# Shaping a nanobody against a DUF2267 protein

The starting design is a 112-residue nanobody that lies across the helices and neighbouring loops of its target, a DUF2267 domain-containing protein from Actinomycetota.

Target: MNYDEALTKVQRATGVSSREEAQQLALAFLRTLGERLSGGETFDLASQLPLHLAEALPPLGSGEPFGVQEFYRRLAHRTGTDEQTAALHTRALMSLLREAVTGTAYAHVLAQLPQEYADLATGPAARE

Starting nanobody: EVQLVESGGGLVQAGGSLRLSCVASGIIDNLDFMAWYRQPPGNERDWVATIVDDLIAYADSVKGRFTVSRDNAKNTLYLQMNSLEPEDTATYYCWDFIRDIWGQGTLVTVSS

Backbone model:
Amino acid sequence: MNYDEALTKVQRATGVSSREEAQQLALAFLRTLGERLSGGETFDLASQLPLHLAEALPPLGSGEPFGVQEFYRRLAHRTGTDEQTAALHTRALMSLLREAVTGTAYAHVLAQLPQEYADLATGPAARE
Amino acid sequence: EVQLVESGGGLVQAGGSLRLSCVASGIIDNLDFMAWYRQPPGNERDWVATIVDDLIAYADSVKGRFTVSRDNAKNTLYLQMNSLEPEDTATYYCWDFIRDIWGQGTLVTVSS
Repeated sequence: MNYDEALTKVQRATGVSSREEAQQLALAFLRTLGERLSGGETFDLASQLPLHLAEALPPLGSGEPFGVQEFYRRLAHRTGTDEQTAALHTRALMSLLREAVTGTAYAHVLAQLPQEYADLATGPAARE
Repeated sequence: EVQLVESGGGLVQAGGSLRLSCVASGIIDNLDFMAWYRQPPGNERDWVATIVDDLIAYADSVKGRFTVSRDNAKNTLYLQMNSLEPEDTATYYCWDFIRDIWGQGTLVTVSS
């Protein structure tokens, strides 16, 4: 999935009004995800993303052990939305992320997330 | 082959109601990641609503008037449209945003 395709899908799935808003949402999501992930998993994930999106993921994740509600709070703050909207955005973007990457990268991301994040693991390919 | 089919559009007076259906078939075996869009005559497609699992978001212009639901047993997504206004006149599309599949659309005309 190239950069333009990724932003088009983000914009359409979330209903944000501009491509710039879709970009900011995608970057905020990846930054928040990168803060939760630890070790080299952020590097492996970033290597499969378009360069402009990969910049949101640091080479080594911060490994901050926050739960799913704090994930939503951070995303909501960064995007100027509420936590309910951030939850919908998070689930949609996790599903698009699964579509965007190959190999074990997505499975390794899910393996780092505790059970309270279980809803983020749901998607057509994740359940099959 | 056709994967999503919208129906239920028609002519209705302002203040009226319509219920649109979007029936999925083929490779679309669940409706967990779906959206409704509409295209007013002569304009681009506008976002109406998105449903992700049990979470639903609406465009500000339709909040409180439109409700999304689904019946997984019938593999059908619904859009209940109440208090319709002339500016709701459009062709309405459902979209599976994971598989990137659009329906053919159903026309809704709201007269004043």

Numbering is sequential along each chain, with no antibody scheme. The nanobody's CDR2 rests against target A87, L88 and R91, and its CDR1 reaches the target's C-terminal loop. CDR3 and the framework meet the target between K9 and G15, with CDR3 also touching target A92 and S95.

All structures and binding outcomes here are computed, not measured. Each trial makes one swap in the parent, the best nanobody so far, and is compared with it.

## CDR3 and CDR1

F97, in CDR3, rests on target A13 and A92. Can leucine take its place, as F97L? The variant is a far poorer predicted binder, and the model finds no reliable pose for it. Leucine may be too small to cover the shallow surface that two alanines offer.

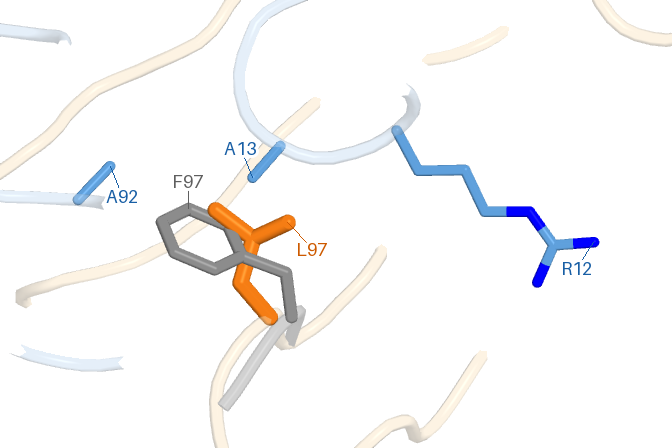
F97L laid onto the parent's pose near target R12, A13 and A92, with the old side chain gray, the new one orange and target residues blue. In every panel, a dashed line is a polar contact in that particular model; the discussion ignores those that don't recur across predictions.

In CDR1, F33 lies against target S95, G123 and P124. What happens when F33S removes its ring? Predicted binding hardly changes. Serine only grazes target S95, and the nanobody's V52 loses target L88, so the ring appears to add little here.

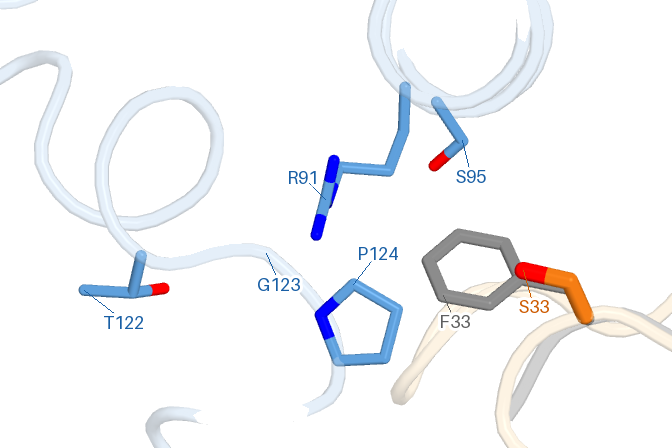
F33S with target R91, S95, G123 and P124.

D29, also in CDR1, sits near the like charge of target E128. Does reversing its charge with D29R matter? The predicted effect is neutral. Arginine finds no lasting partner, suggesting that the repulsion costs little.

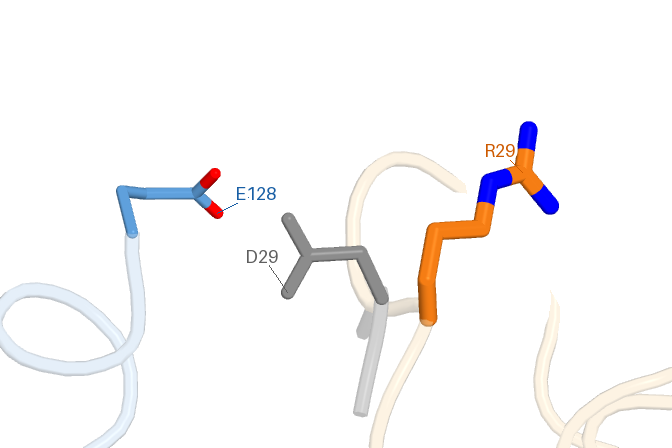
D29R beside target E128.

Would F33Q, putting a longer polar side chain against target S95, G123 and P124, make a difference? By the model, it is about as likely to bind. Glutamine brushes target S95 and G123, while CDR3 loses contacts with target A92 and K9. Again, this parent seems not to depend on the ring.

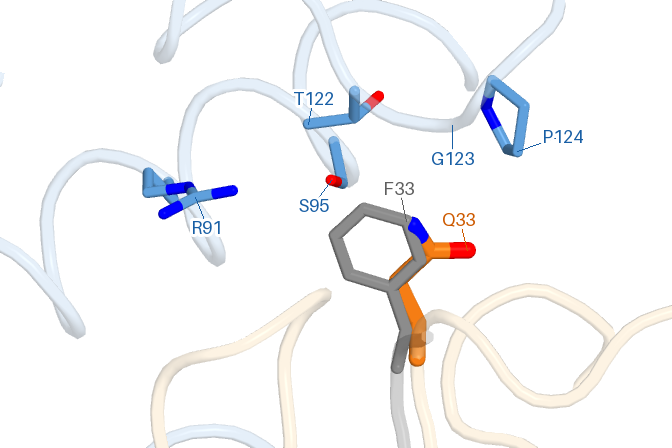
F33Q with target S95, G123 and P124.

What if F97Y adds a hydroxyl to the ring that covers target A13 and A92? The swap is predicted to destabilize the complex severely, and no dependable pose emerges. The hydroxyl may lack room or a partner. Together with the leucine result, this suggests a site closely matched to phenylalanine.

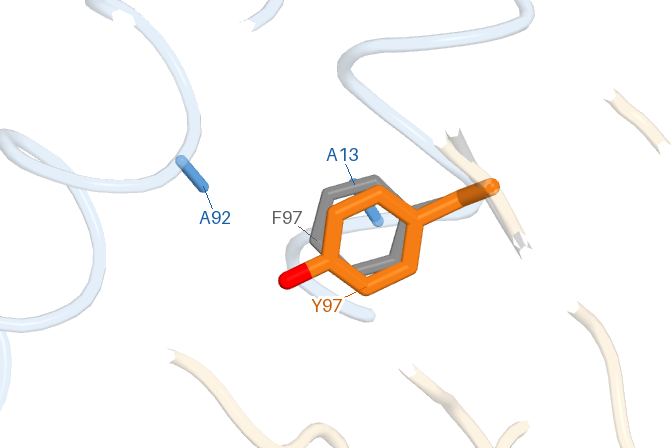
F97Y laid onto the parent's pose beside target A13 and A92.

## CDR2 and the base of CDR3

D53, in CDR2, lies against target R91 and forms a salt bridge with it. How does D53G, which removes the side chain, fare? The model rates it level with the parent. Glycine scarcely reaches target R91, so the bridge seems dispensable at this stage.

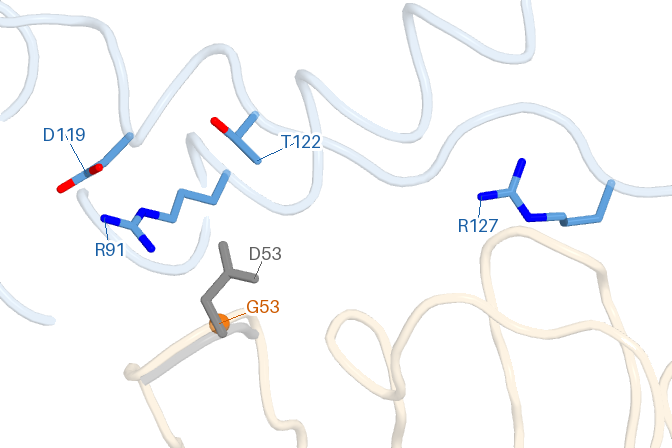
D53G with target R91, D119 and T122.

Nearby, L55 nestles against target A87, L88 and R91. How does this patch take the larger side chain of L55W? The variant is much less likely to bind, by the model, which cannot place it with confidence. Tryptophan is probably too bulky for the site.

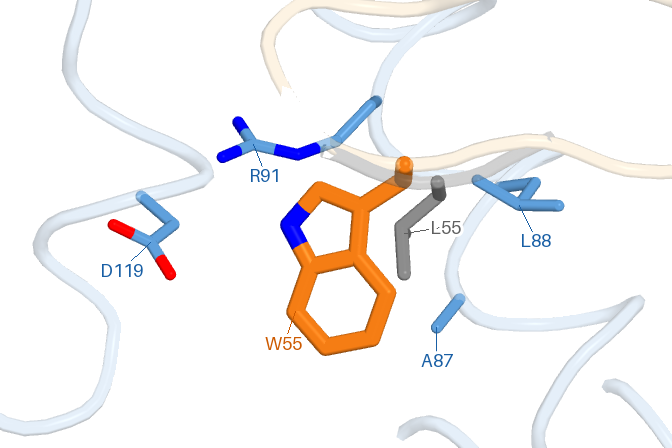
L55W with target A87, L88 and R91.

W95, at the base of CDR3, leans on target R12. What does an opposite charge do there, in W95E? Predicted binding stays about the same. Glutamate still touches target R12, while the nanobody's D100 gains a salt bridge to it and W102 packs against it. These gains may offset the contacts lost by the nanobody's Y37 with target R12 and D100 with target K9.

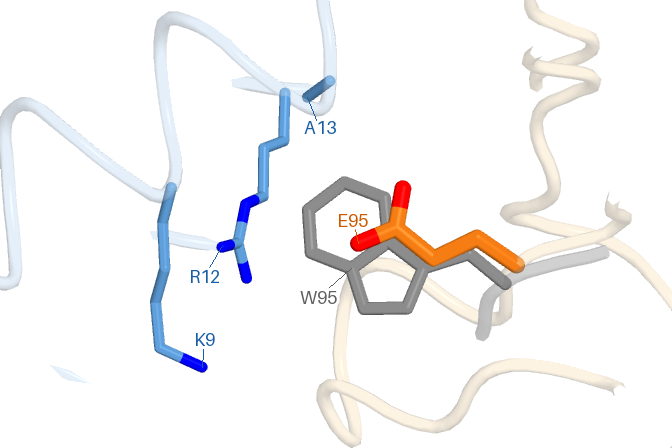
W95E with target K9, R12 and A13.

## Along the target's C-terminal loop

D32, in CDR1, forms a salt bridge with target R127. What comes of trading it for an aromatic ring with D32Y? The predicted effect is positive, and this variant becomes the parent. Tyrosine hydrogen-bonds to target R91 and the backbone of target T122, and lies on target G123 and P124. Glycine and proline offer a good resting surface for a ring, which may explain the gain. The nanobody's F33 also shifts toward target A13 and A92.

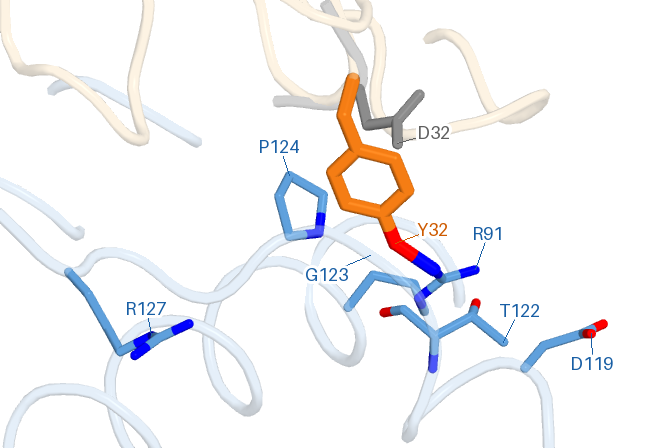
D32Y with target R91, T122, G123, P124 and R127.

In this parent, I98 of CDR3 only skims target P124. How does I98Y compare? It is predicted to stabilize the complex and is carried forward alongside Y32. The new tyrosine hydrogen-bonds to target S95 and presses against target S95, E99 and P124, apparently spanning helix and loop where isoleucine falls short. The nanobody's Y32 also gains contacts with target T122.

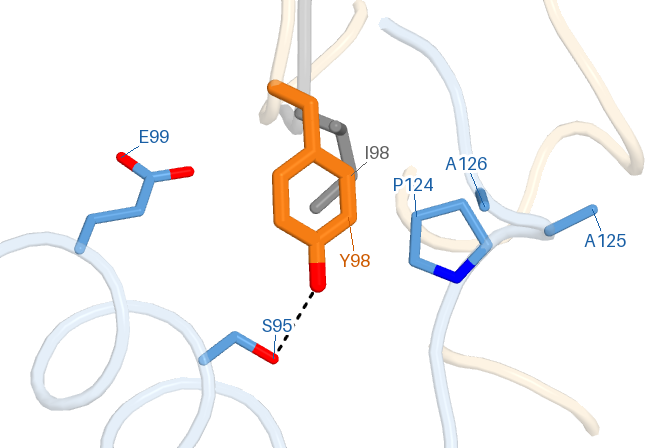
I98Y with target S95, E99 and P124.

## Across the target's helices

L55 still sits on target A87, L88 and R91. Does L55W behave differently with both tyrosines present? It remains a much poorer predicted binder. Tryptophan reaches the same three residues, but the nanobody's V52 loses target L88, F97 loses target A13, and Y32 loses a hydrogen bond to target T122. The bulk seems to unseat other parts of the interface.

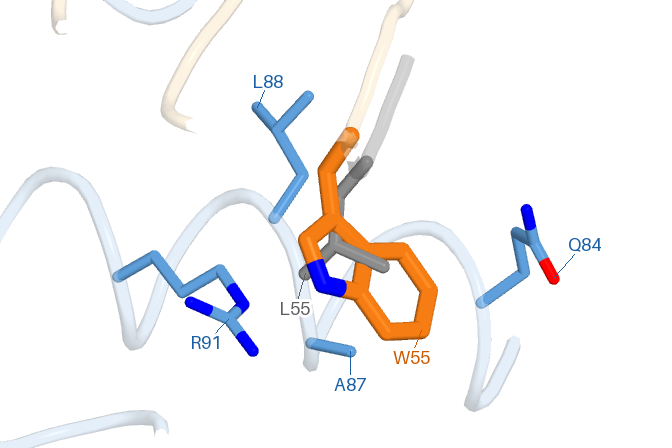
L55W with target A87, L88 and R91.

Next door, I56 makes only glancing contact with target Q84 and L88. What does I56F change? The predicted effect is negligible. The nanobody's D53 picks up a hydrogen bond to target T122, but the ring itself merely grazes target L88, so it probably adds little.

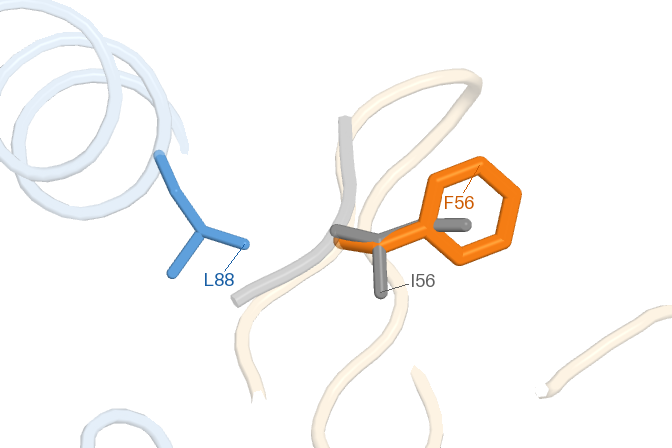
I56F beside target L88.

F33 now rests on target A13, A92 and S95. Can the smaller, polar ring of F33H serve there? The predicted effect is strongly negative, with no trustworthy pose. Serine and glutamine were tolerated earlier, but the position has since moved onto two alanines, where polarity may cost more.

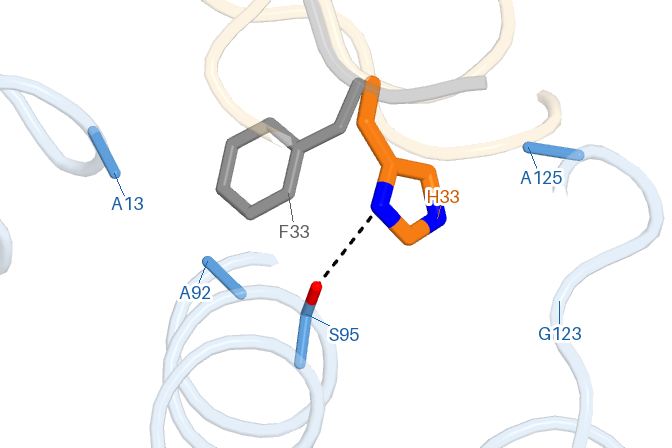
F33H with target A13, A92 and S95.

W95 now covers both target R12 and A13. What follows from the branched side chain of W95I? By the model, this variant is far less likely to bind. Isoleucine makes no lasting contact, and the nanobody's F97 loses target S95 and K9, including a backbone hydrogen bond to the latter. Tryptophan may brace CDR3 in this parent, although glutamate could replace it in the starting design.

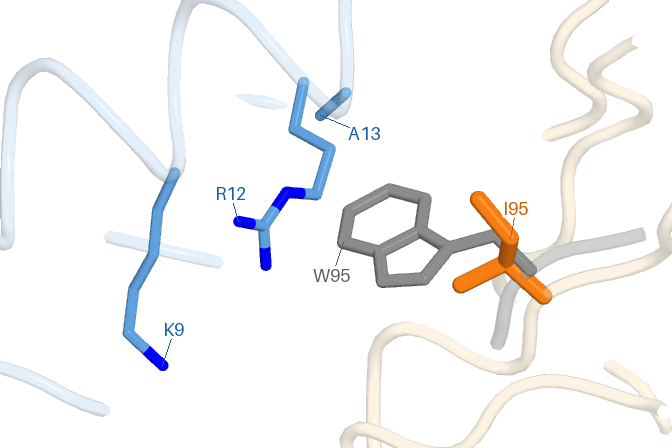
W95I with target K9, R12 and A13.

Back at I56, on the fringe of target Q84 and L88, how does the polar swap I56Q do? It gives a poorer predicted binder. Glutamine brushes target L88 much as phenylalanine did, so the contacts do not explain the difference.

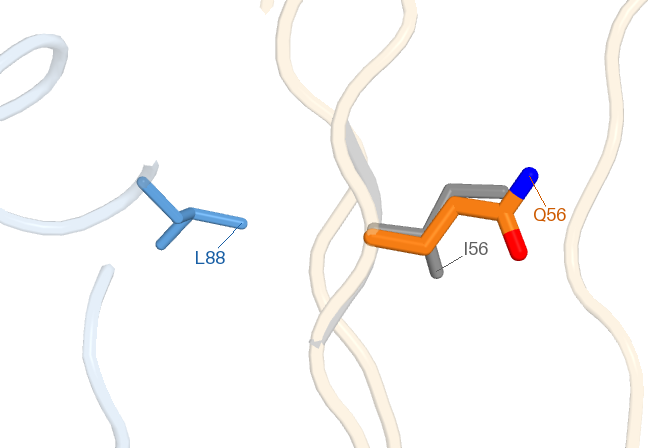
I56Q beside target L88.

## Where CDR1 and CDR2 meet the target

Y32 hydrogen-bonds to target T122 and covers target T122, G123 and P124. Can the compact side chain of Y32V do that job? The swap is predicted to destabilize the complex. Valine holds no steady contact, supporting the idea that tyrosine's reach and hydroxyl matter.

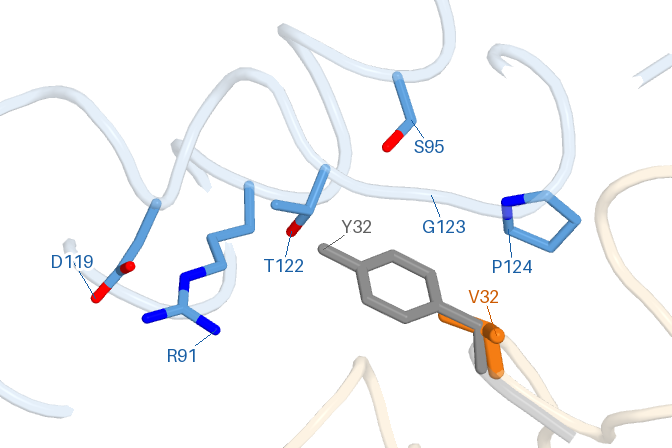
Y32V with target T122, G123 and P124.

What about F33L, which sets a nonpolar side chain in place of the ring on target A13, A92 and S95? It is a better predicted binder and becomes the parent. Leucine touches only target A92, but the nanobody's D53 gains a hydrogen bond to target T122, and its framework N72 meets target R127. A smaller hydrophobic residue may let the surrounding loops settle without bringing polarity to the alanines.

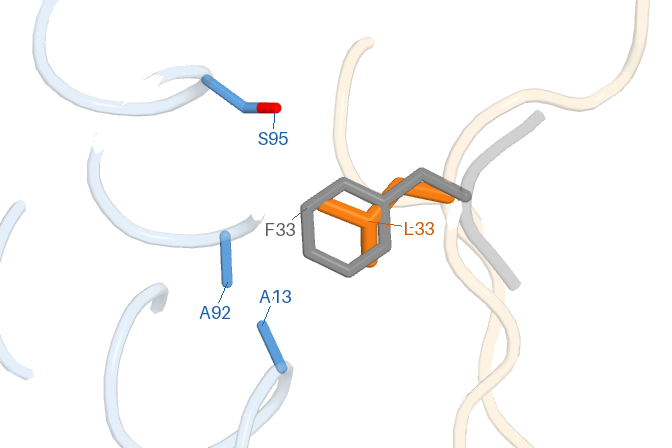
F33L with target A13, A92 and S95.

D53 now has both a salt bridge to target R91 and a hydrogen bond to target T122. Can D53T stand in? The predicted effect is negative, so aspartate stays. Threonine hydrogen-bonds to target R91 but loses the charge pairing and the link to target T122, while CDR1 loses contacts with target P124 and A125. Glycine was harmless earlier, so aspartate may matter only once it ties helix to loop.

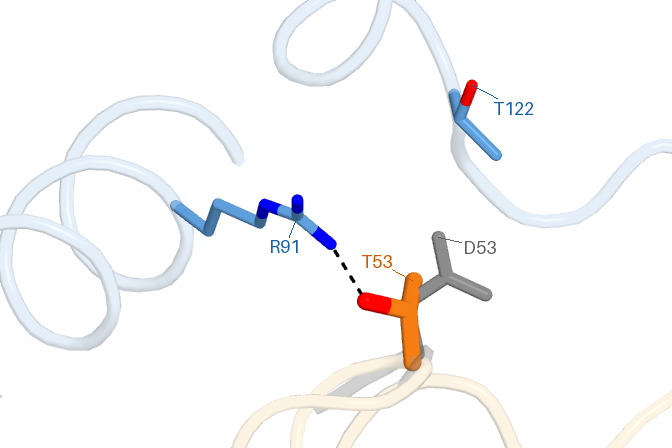
D53T with target R91 and T122.

## What the target wants

The best design carries D32Y, I98Y and F33L. It is a far better predicted binder than the start, with a confidently modelled interface.

Final nanobody: EVQLVESGGGLVQAGGSLRLSCVASGIIDNLYLMAWYRQPPGNERDWVATIVDDLIAYADSVKGRFTVSRDNAKNTLYLQMNSLEPEDTATYYCWDFYRDIWGQGTLVTVSS

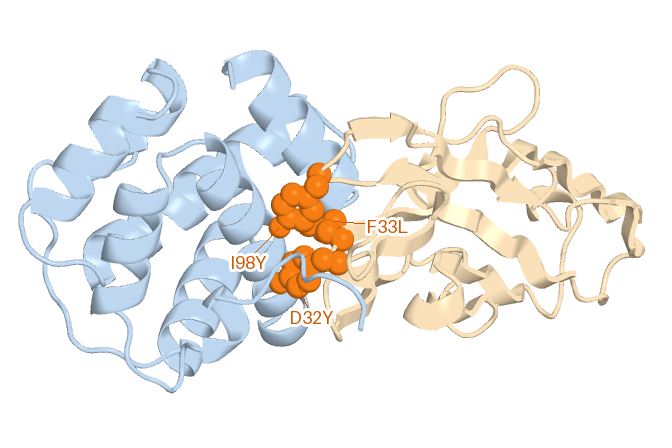
The whole final complex, with the target pale blue, the nanobody pale orange and the side chains changed from the start as orange spheres.

On the target's helices, the predictions favor closely fitted hydrophobic side chains: phenylalanine at nanobody position 97, and leucines at 33 and 55 against target A92 and the A87, L88 and R91 patch. Along the C-terminal loop they favor tyrosines at 32 and 98, which both cover target P124 while hydrogen-bonding to target T122 and S95 respectively. With these in place, they favor keeping the nanobody's W95 over target R12 and A13, and its D53 between target R91 and T122.

The predictions disfavor leucine or tyrosine at nanobody position 97, tryptophan at 55 and glutamine at 56. In the tyrosine-bearing designs, they also disfavor valine at 32, histidine at 33, threonine at 53 and isoleucine at 95. Positions 33, 53 and 95 all look forgiving in the starting design, so a position's tolerance is worth rechecking whenever its neighbours change.